# Designing an antibody against a Streptomyces CARDB protein

The target is a CARDB protein from Streptomyces. Its modelled binding site combines a strand surface, neighbouring loops and a short helix bearing acidic, aromatic and basic side chains.

Target sequence: MSEPTREATDQRWCEKVTVSFRNTGGSAVRSGTVTLGTHIIGALGIDWATIDSKRDLPVPIAAGAGSTKTWTVCVDDWRVPLGMHIETRDVSVQWK

Starting antibody Fv: VH: EVTLKESGPALVKPTQTLTLTCTFSGFSLSISGVAVGWIRQPPGKALEWLANIDSNDKKHYNPSLKNRLTISKDTSKNQVVLTMTNMDPVDTATYYCARPTFLTLDVWGQGTMVTVSS VL: DIQMTQSPSSLSASVGDRVTITCLASEDIRKNLAWYQQKPGKAPKLLIYAASRLQSGVPSRFSGSGSGTDYTLTISSLQPEDFATYYCQQYNTSRFTFGGGTKVEIK

Co-folded model of the target and the binder:
């Protein structure tokens, strides 16, 4: 997996996140969970916290194939005071 | 100065609906980045989170209680209202409203004791 | 939902003692952990957020540590005003959960 591509929205607590998946295994992937870590970034680039959200892996993904998915990822708006922003940088996948 | 204060009945009969009001000052729910939540504590027992509402009317409920809870706001009155249906003696508790500071709850009301008995 | 297991449920200590309270989460909460102090008849007071950051006005004898699922609140030298019940709380999700509490009593 590559680092997510991020696109800001007009809400500072939400961003559009694009992730590309590649099945390098020998068989199709038919289920999984994607965990996205969204960092709350303050003044001077201070990383205050990371909030997880979960999404379904876009299945099926045939052996050797790829898939690309875009999500709107939000944290609660009260977590992101004026002058701060979010960066969804962490991606992990648990598949079956 | 940020303050929150809970109001509502001190005594409720079983099966009745409890309505609690949180009246706050020093902030507004008409401005983004603000929320109010409710927490309860039975006598001598642990804190239990109930619900939150934010300035965008986004709501979260404790899943074990979600069918009994409704949270709403009246931005013009600086109030948040919690309604809990089908009250039972096990729901006897002190009820708090609180505001999260960007991560977690740092400003709490004083609490209001609600007793459920016939 | 994320379960928070707090230990011990109570302890007795003397003024000047070092006190340690433990909180275990059922899954990784990425240091999204707060500690509260509650005295009888009062609302909880935030002591520590982000596992280790002191809230403004909290004495430096309070400290927090931990990561992943394991977290600790330490009071380095217990004072008379520290006899209270302490709660941990996770905010890794929008559905907050609290530990069962630790009552710190005078001995």

Every structure here, and every verdict on whether binding rises, falls or holds, comes from computation rather than measurement. Antibody residues carry H: or L: for the heavy or light chain and are numbered sequentially along each; target residues have no prefix.

Initially, the heavy chain surrounds Asp77 and Trp78, while the light chain reaches Trp48, Thr50, Asp52 and Arg79. Each step modifies the current lead, the best design so far.

## Step 1: H:G33Q, H:P100L, L:Y91S and L:N92E

What happens when these four loop positions change together?

Prediction: The variant ranks lower than the starting design, which remains the current lead. Originally, the backbones of H:Gly33 and L:Tyr91 hydrogen-bond to Asp77 and Arg79, respectively, H:Pro100 rests against Trp78, and L:Asn92 grazes the strand. The variant cannot be placed reliably, so its contacts offer no explanation.

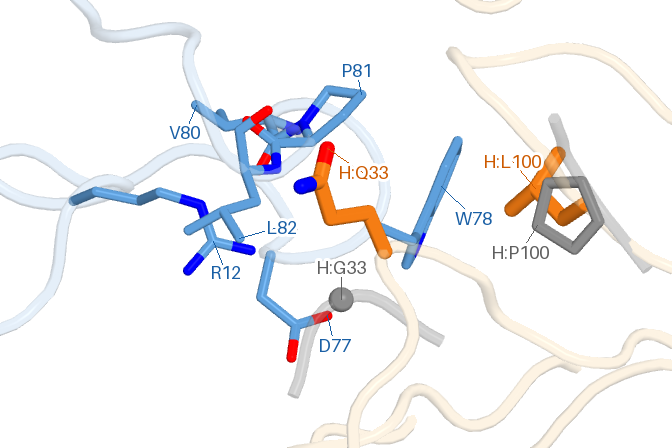
H:G33Q and H:P100L are overlaid on the earlier pose near Asp77 and Trp78, with old side chains gray, new ones orange and target residues blue. These views use one predicted model apiece and draw its polar contacts as dashes; the text goes by what most predictions agree on, which may be fewer bonds.

## Step 2: H:V34T

How does threonine compare with valine at this CDR-H1 position?

Prediction: H:V34T ranks far higher and becomes the current lead. Both residues only brush Asp77 and Trp78, although H:Phe102 gains contact with Met84. Exchanging a methyl for a hydroxyl may adjust the loop's shape, but direct contacts do not explain so large a gain.

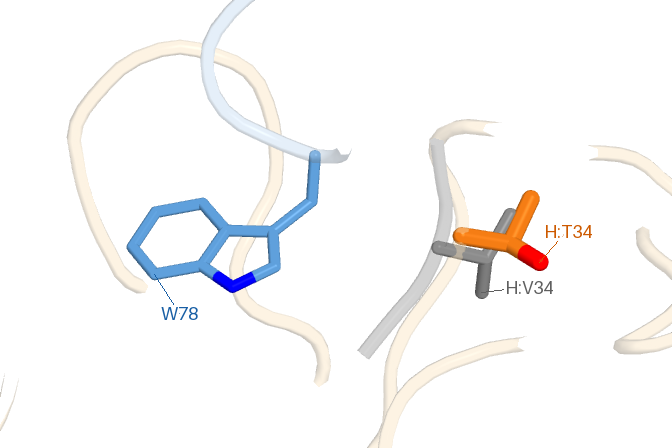
H:V34T is shown with target Trp78.

## Step 3: H:D54N

What follows from removing a negative charge in CDR-H2?

Prediction: H:D54N is predicted to impair binding. H:Asp54 lies against Asp77 despite their like charges, whereas asparagine hydrogen-bonds to Asp76 and Trp78. However, the hydrogen bonds from H:Ser32 to Arg12 and H:Asn56 to Asp77 disappear, as does the salt bridge from H:Lys58 to Asp76. These losses may outweigh the relief of repulsion.

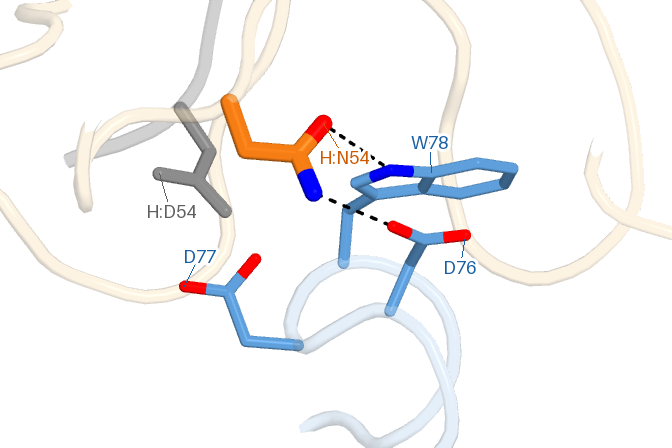
H:D54N is shown with Asp76, Asp77 and Trp78.

## Step 4: H:S32Y

How does tyrosine fare in place of this CDR-H1 serine?

Prediction: H:S32Y scores below the current lead. Serine contacts Trp13 and hydrogen-bonds to Arg12, while tyrosine keeps only the Trp13 contact. Its hydroxyl sits much farther from the backbone, probably too far out to do the same job.

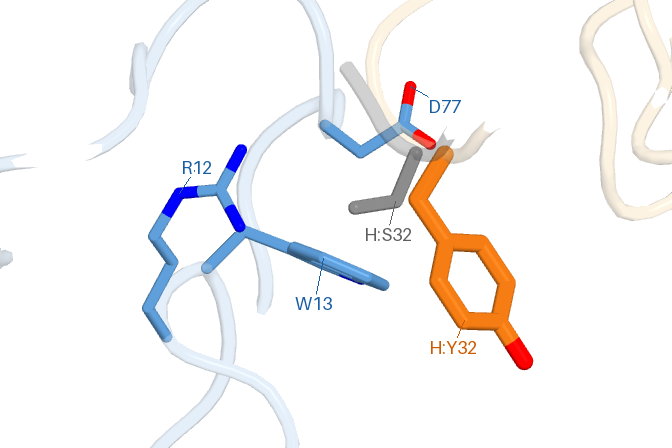
H:S32Y appears with Arg12, Trp13 and Asp77.

## Step 5: H:N56Y, H:F102I, L:R30I and L:R53L

What do these replacements across four loops do?

Prediction: The combination underperforms in silico. H:Tyr56 trades the Asp77 hydrogen bond for packing against Trp13, and H:Ile102 loses phenylalanine's contact with Trp48 and backbone bond to Trp78. L:Ile30 still lies on the strand but cannot form arginine's salt bridges with Asp52 and Asp90, while L:Leu53 lets go of Trp48. Any of these losses could contribute.

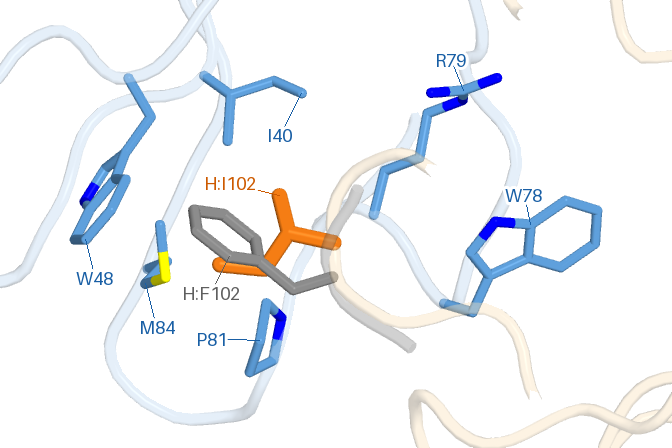
H:F102I appears with Trp48, Trp78, Arg79, Pro81 and Met84.

## Step 6: H:N56A and L:N32H

What if an asparagine in each chain is exchanged?

Prediction: The pair is predicted to bind worse. H:Asn56 hydrogen-bonds to Asp77 and L:Asn32 to the Thr50 backbone, whereas alanine and histidine merely skim the target. Salt bridges from H:Lys58 to Asp76 and L:Arg30 to Asp90 also vanish, suggesting that one or both amides help position their neighbours.

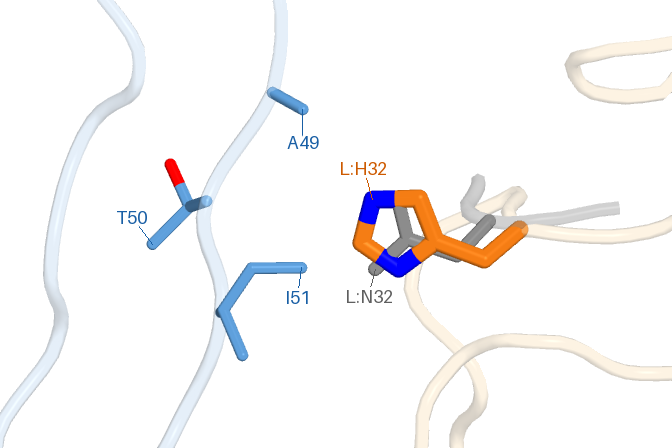
L:N32H is shown with Ala49, Thr50 and Ile51.

## Step 7: H:S32Y and L:N92W

How does the CDR-H1 tyrosine behave alongside a tryptophan in CDR-L3?

Prediction: Together they rank far lower than the current lead. There, H:Ser32 engages Arg12 and Trp13, and L:Asn92 lightly touches Thr50, Ile51 and Arg79; the variant has no dependable pose. Since H:S32Y alone costs less, the bulky tryptophan probably adds to the harm.

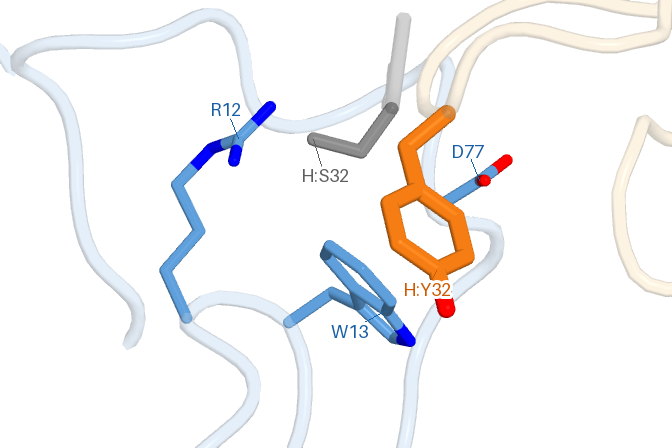
H:S32Y is drawn with Arg12, Trp13 and Asp77.

## Step 8: L:R30S and L:T93E

What comes of making the light chain more negative?

Prediction: This design scores below the current lead. L:Ser30 hydrogen-bonds to Asp52 but gives up arginine's packing and its salt bridges with Asp52 and Asp90. L:Glu93 preserves a backbone bond to Arg79, and H:Leu103 gains one. Lost charge pairing is a plausible cause, though neither replacement is tested alone.

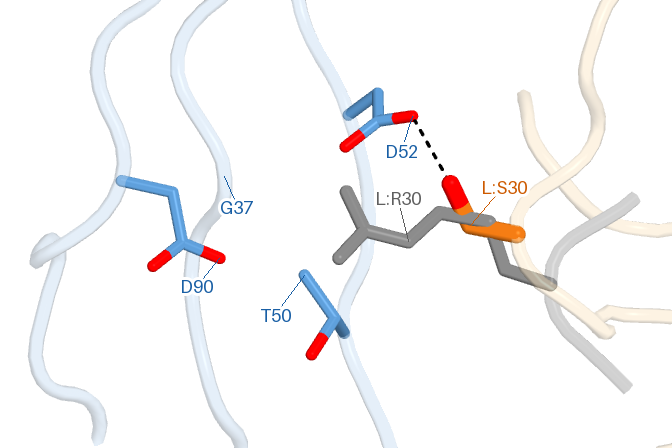
L:R30S appears with Thr50, Asp52 and Asp90.

## Step 9: H:S32F

How does a ring without a hydroxyl compare with H:Ser32?

Prediction: H:S32F ranks lower. Like tyrosine, phenylalanine keeps the Trp13 contact and loses the Arg12 hydrogen bond. A salt bridge appears between L:Glu27 and Lys54 but apparently does not compensate. Both aromatic variants point to a preference for a small polar residue here.

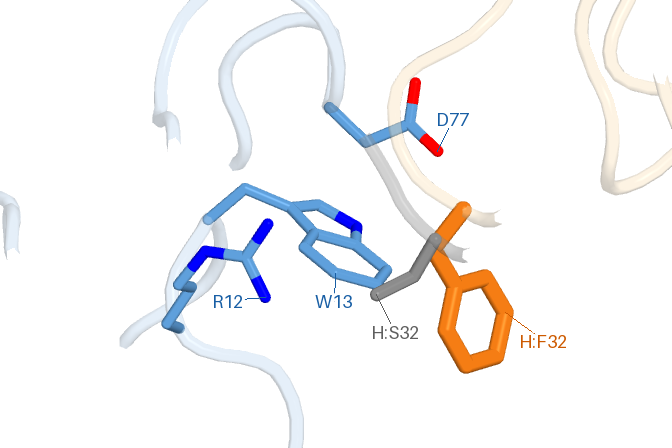
H:S32F is shown with Arg12, Trp13 and Asp77.

## Step 10: H:H60S and L:N92Q

What happens with a smaller residue in CDR-H2 and a longer amide in CDR-L3?

Prediction: The pair is predicted to improve binding, and both replacements enter the current lead. L:Gln92 makes a backbone hydrogen bond to Arg79, which asparagine only grazes in the preceding design. H:Ser60 drops histidine's hydrogen bond to Asp76, and L:Ser94 also releases that residue. Those bonds seem dispensable, but the credit cannot be assigned to either replacement.

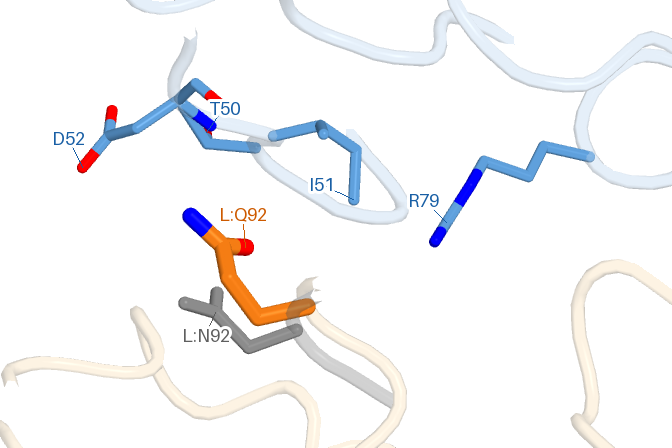
L:N92Q is drawn with Thr50, Ile51, Asp52 and Arg79.

## Step 11: H:L103I, H:T104S, L:Y49F and L:Q92N

How do four conservative replacements, including a reversion, add up?

Prediction: The variant outperforms the current lead in silico and takes its place. Neither CDR-H3 position holds a lasting target contact before or after. Framework residue L:Phe49 lies against Trp48 as tyrosine does, and the restored L:Asn92 keeps the backbone bond to Arg79, which therefore does not require glutamine. H:Ile31 gains packing against Leu82, so the benefit may be indirect.

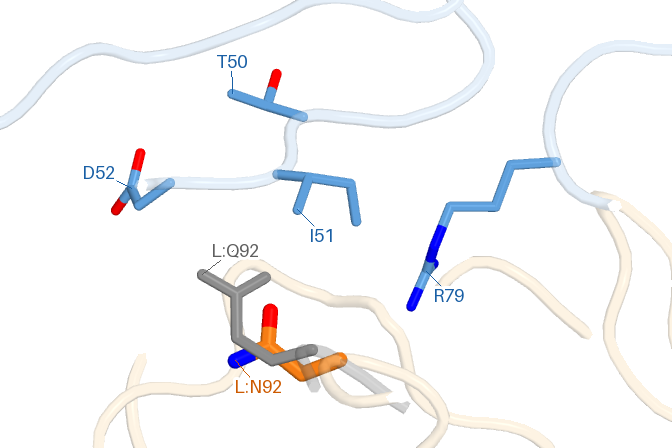
L:Q92N is drawn with Thr50, Ile51, Asp52 and Arg79.

## Step 12: H:I31K, H:G33Q, H:T34S and L:F96L

What results from reworking CDR-H1 while exchanging a CDR-L3 ring for leucine?

Prediction: The design is predicted to bind far worse. H:Lys31 loses Leu82, and L:Leu96 loses Trp78. H:Gln33 reaches Arg12, Trp13, Asp77 and Val80 but lacks glycine's backbone bond to Asp77, while H:Ser32 parts from Arg12 and Trp13. H:Ser34 stays marginal, like threonine. Crowding by glutamine and lost hydrophobic packing may both matter.

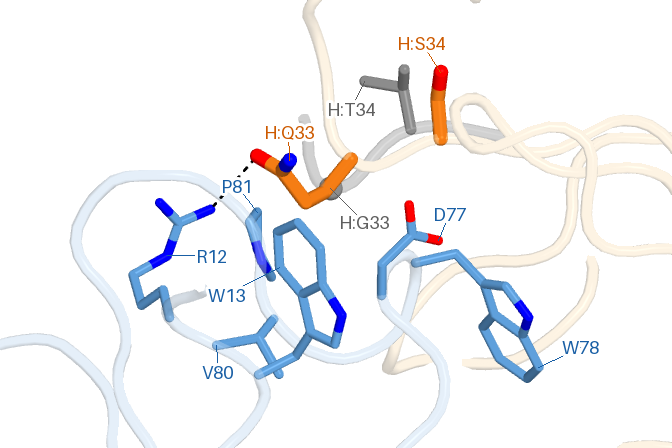
H:G33Q and H:T34S appear with Arg12, Trp13, Asp77, Trp78 and Val80.

## Step 13: L:N32Y

How does tyrosine compare with asparagine in CDR-L1?

Prediction: L:N32Y scores far below the current lead. Asparagine hydrogen-bonds to the Thr50 backbone, and with tyrosine no trustworthy complex emerges. Histidine also loses this bond in step 6, suggesting that a compact amide fits against the strand better than a ring.

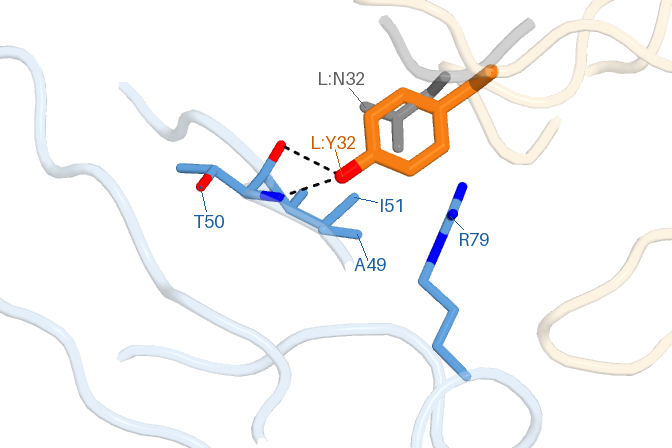
L:N32Y is shown with Ala49, Thr50, Ile51 and Arg79.

## Step 14: H:D54Q and L:T93S

What does glutamine in CDR-H2 do when paired with serine in CDR-L3?

Prediction: The variant ranks about level with the current lead and is not carried forward. H:Gln54 removes the like-charge pairing with Asp77 and hydrogen-bonds to Trp78, while L:Ser94 regains Asp76. However, H:Gly33 and H:Asn56 lose their bonds to Asp77. L:Ser93, like threonine, just brushes Arg79. The gains and losses may cancel.

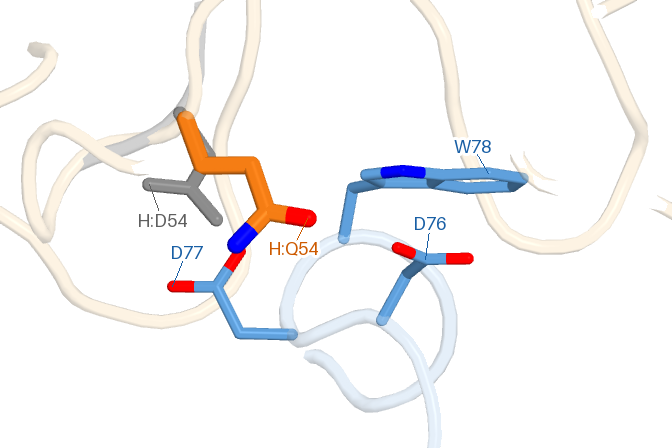
H:D54Q appears with Asp76, Asp77 and Trp78.

## Step 15: H:S32L, H:T34L, H:N56S and L:N32D

What happens when these four polar residues are replaced at once?

Prediction: The combination ranks far lower. In the current lead, H:Ser32, H:Asn56 and L:Asn32 hydrogen-bond to Arg12, Asp77 and Thr50, respectively, and H:Thr34 sits at the fringe of the interface. Disturbing this network is a plausible cause, but the variant's placement is too uncertain to show what survives.

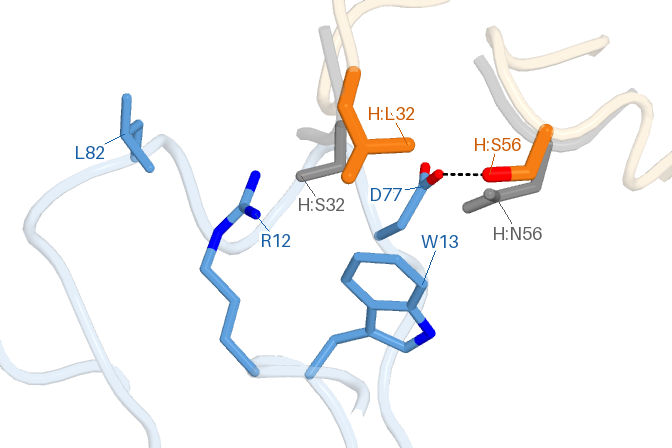
H:S32L and H:N56S are drawn with Arg12, Trp13, Asp77 and Leu82.

## The resulting design

The best design overall comes from step 11. It carries H:V34T, H:H60S, H:L103I, H:T104S and L:Y49F, ranks far higher than the start, and has a confidently predicted interface.

Final sequence: VH: EVTLKESGPALVKPTQTLTLTCTFSGFSLSISGTAVGWIRQPPGKALEWLANIDSNDKKSYNPSLKNRLTISKDTSKNQVVLTMTNMDPVDTATYYCARPTFISLDVWGQGTMVTVSS VL: DIQMTQSPSSLSASVGDRVTITCLASEDIRKNLAWYQQKPGKAPKLLIFAASRLQSGVPSRFSGSGSGTDYTLTISSLQPEDFATYYCQQYNTSRFTFGGGTKVEIK

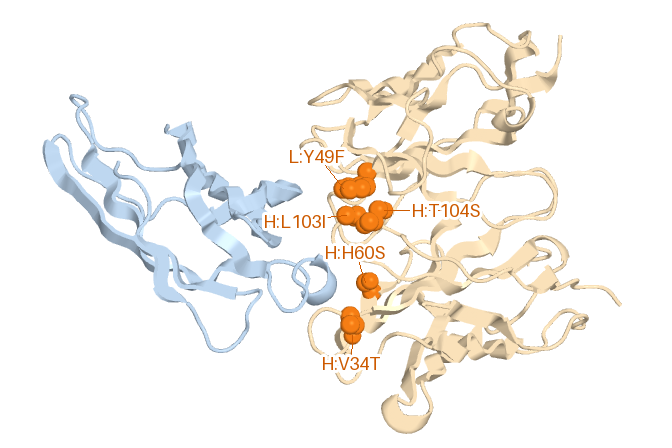
The final complex shows the target in pale blue and the binder in pale orange, with side chains that differ from the start as orange spheres.

## What does this target want from a binder?

The predictions favor compact residues at the hydrogen-bonding positions: H:Ser32 for Arg12, H:Gly33, H:Ser55 and H:Asn56 for Asp77, and L:Asn32 for the Thr50 backbone. Positive side chains complement the target's acids, with L:Arg30 facing Asp52 and Asp90 and H:Lys58 facing Asp76. Threonine at H:34 brings the only gain traced to a single replacement, despite scant target contact.

The favored design also covers the target's hydrophobic residues. H:Ala35, H:Pro100 and L:Phe96 meet Trp78; H:Phe102 spans Trp48, Pro81 and Met84; L:Phe49 and L:Arg53 flank Trp48; and H:Ile31 meets Leu82. None of these positions is tested alone, so their individual importance is less certain.

The predictions argue against aromatic rings at H:32 and L:32 and, more tentatively, against tryptophan at L:92, glutamine at H:33 or removing L:Arg30. Neutralizing H:Asp54 brings no predicted gain in either variant tried, so an apparent charge mismatch is best weighed together with the hydrogen bonds around it.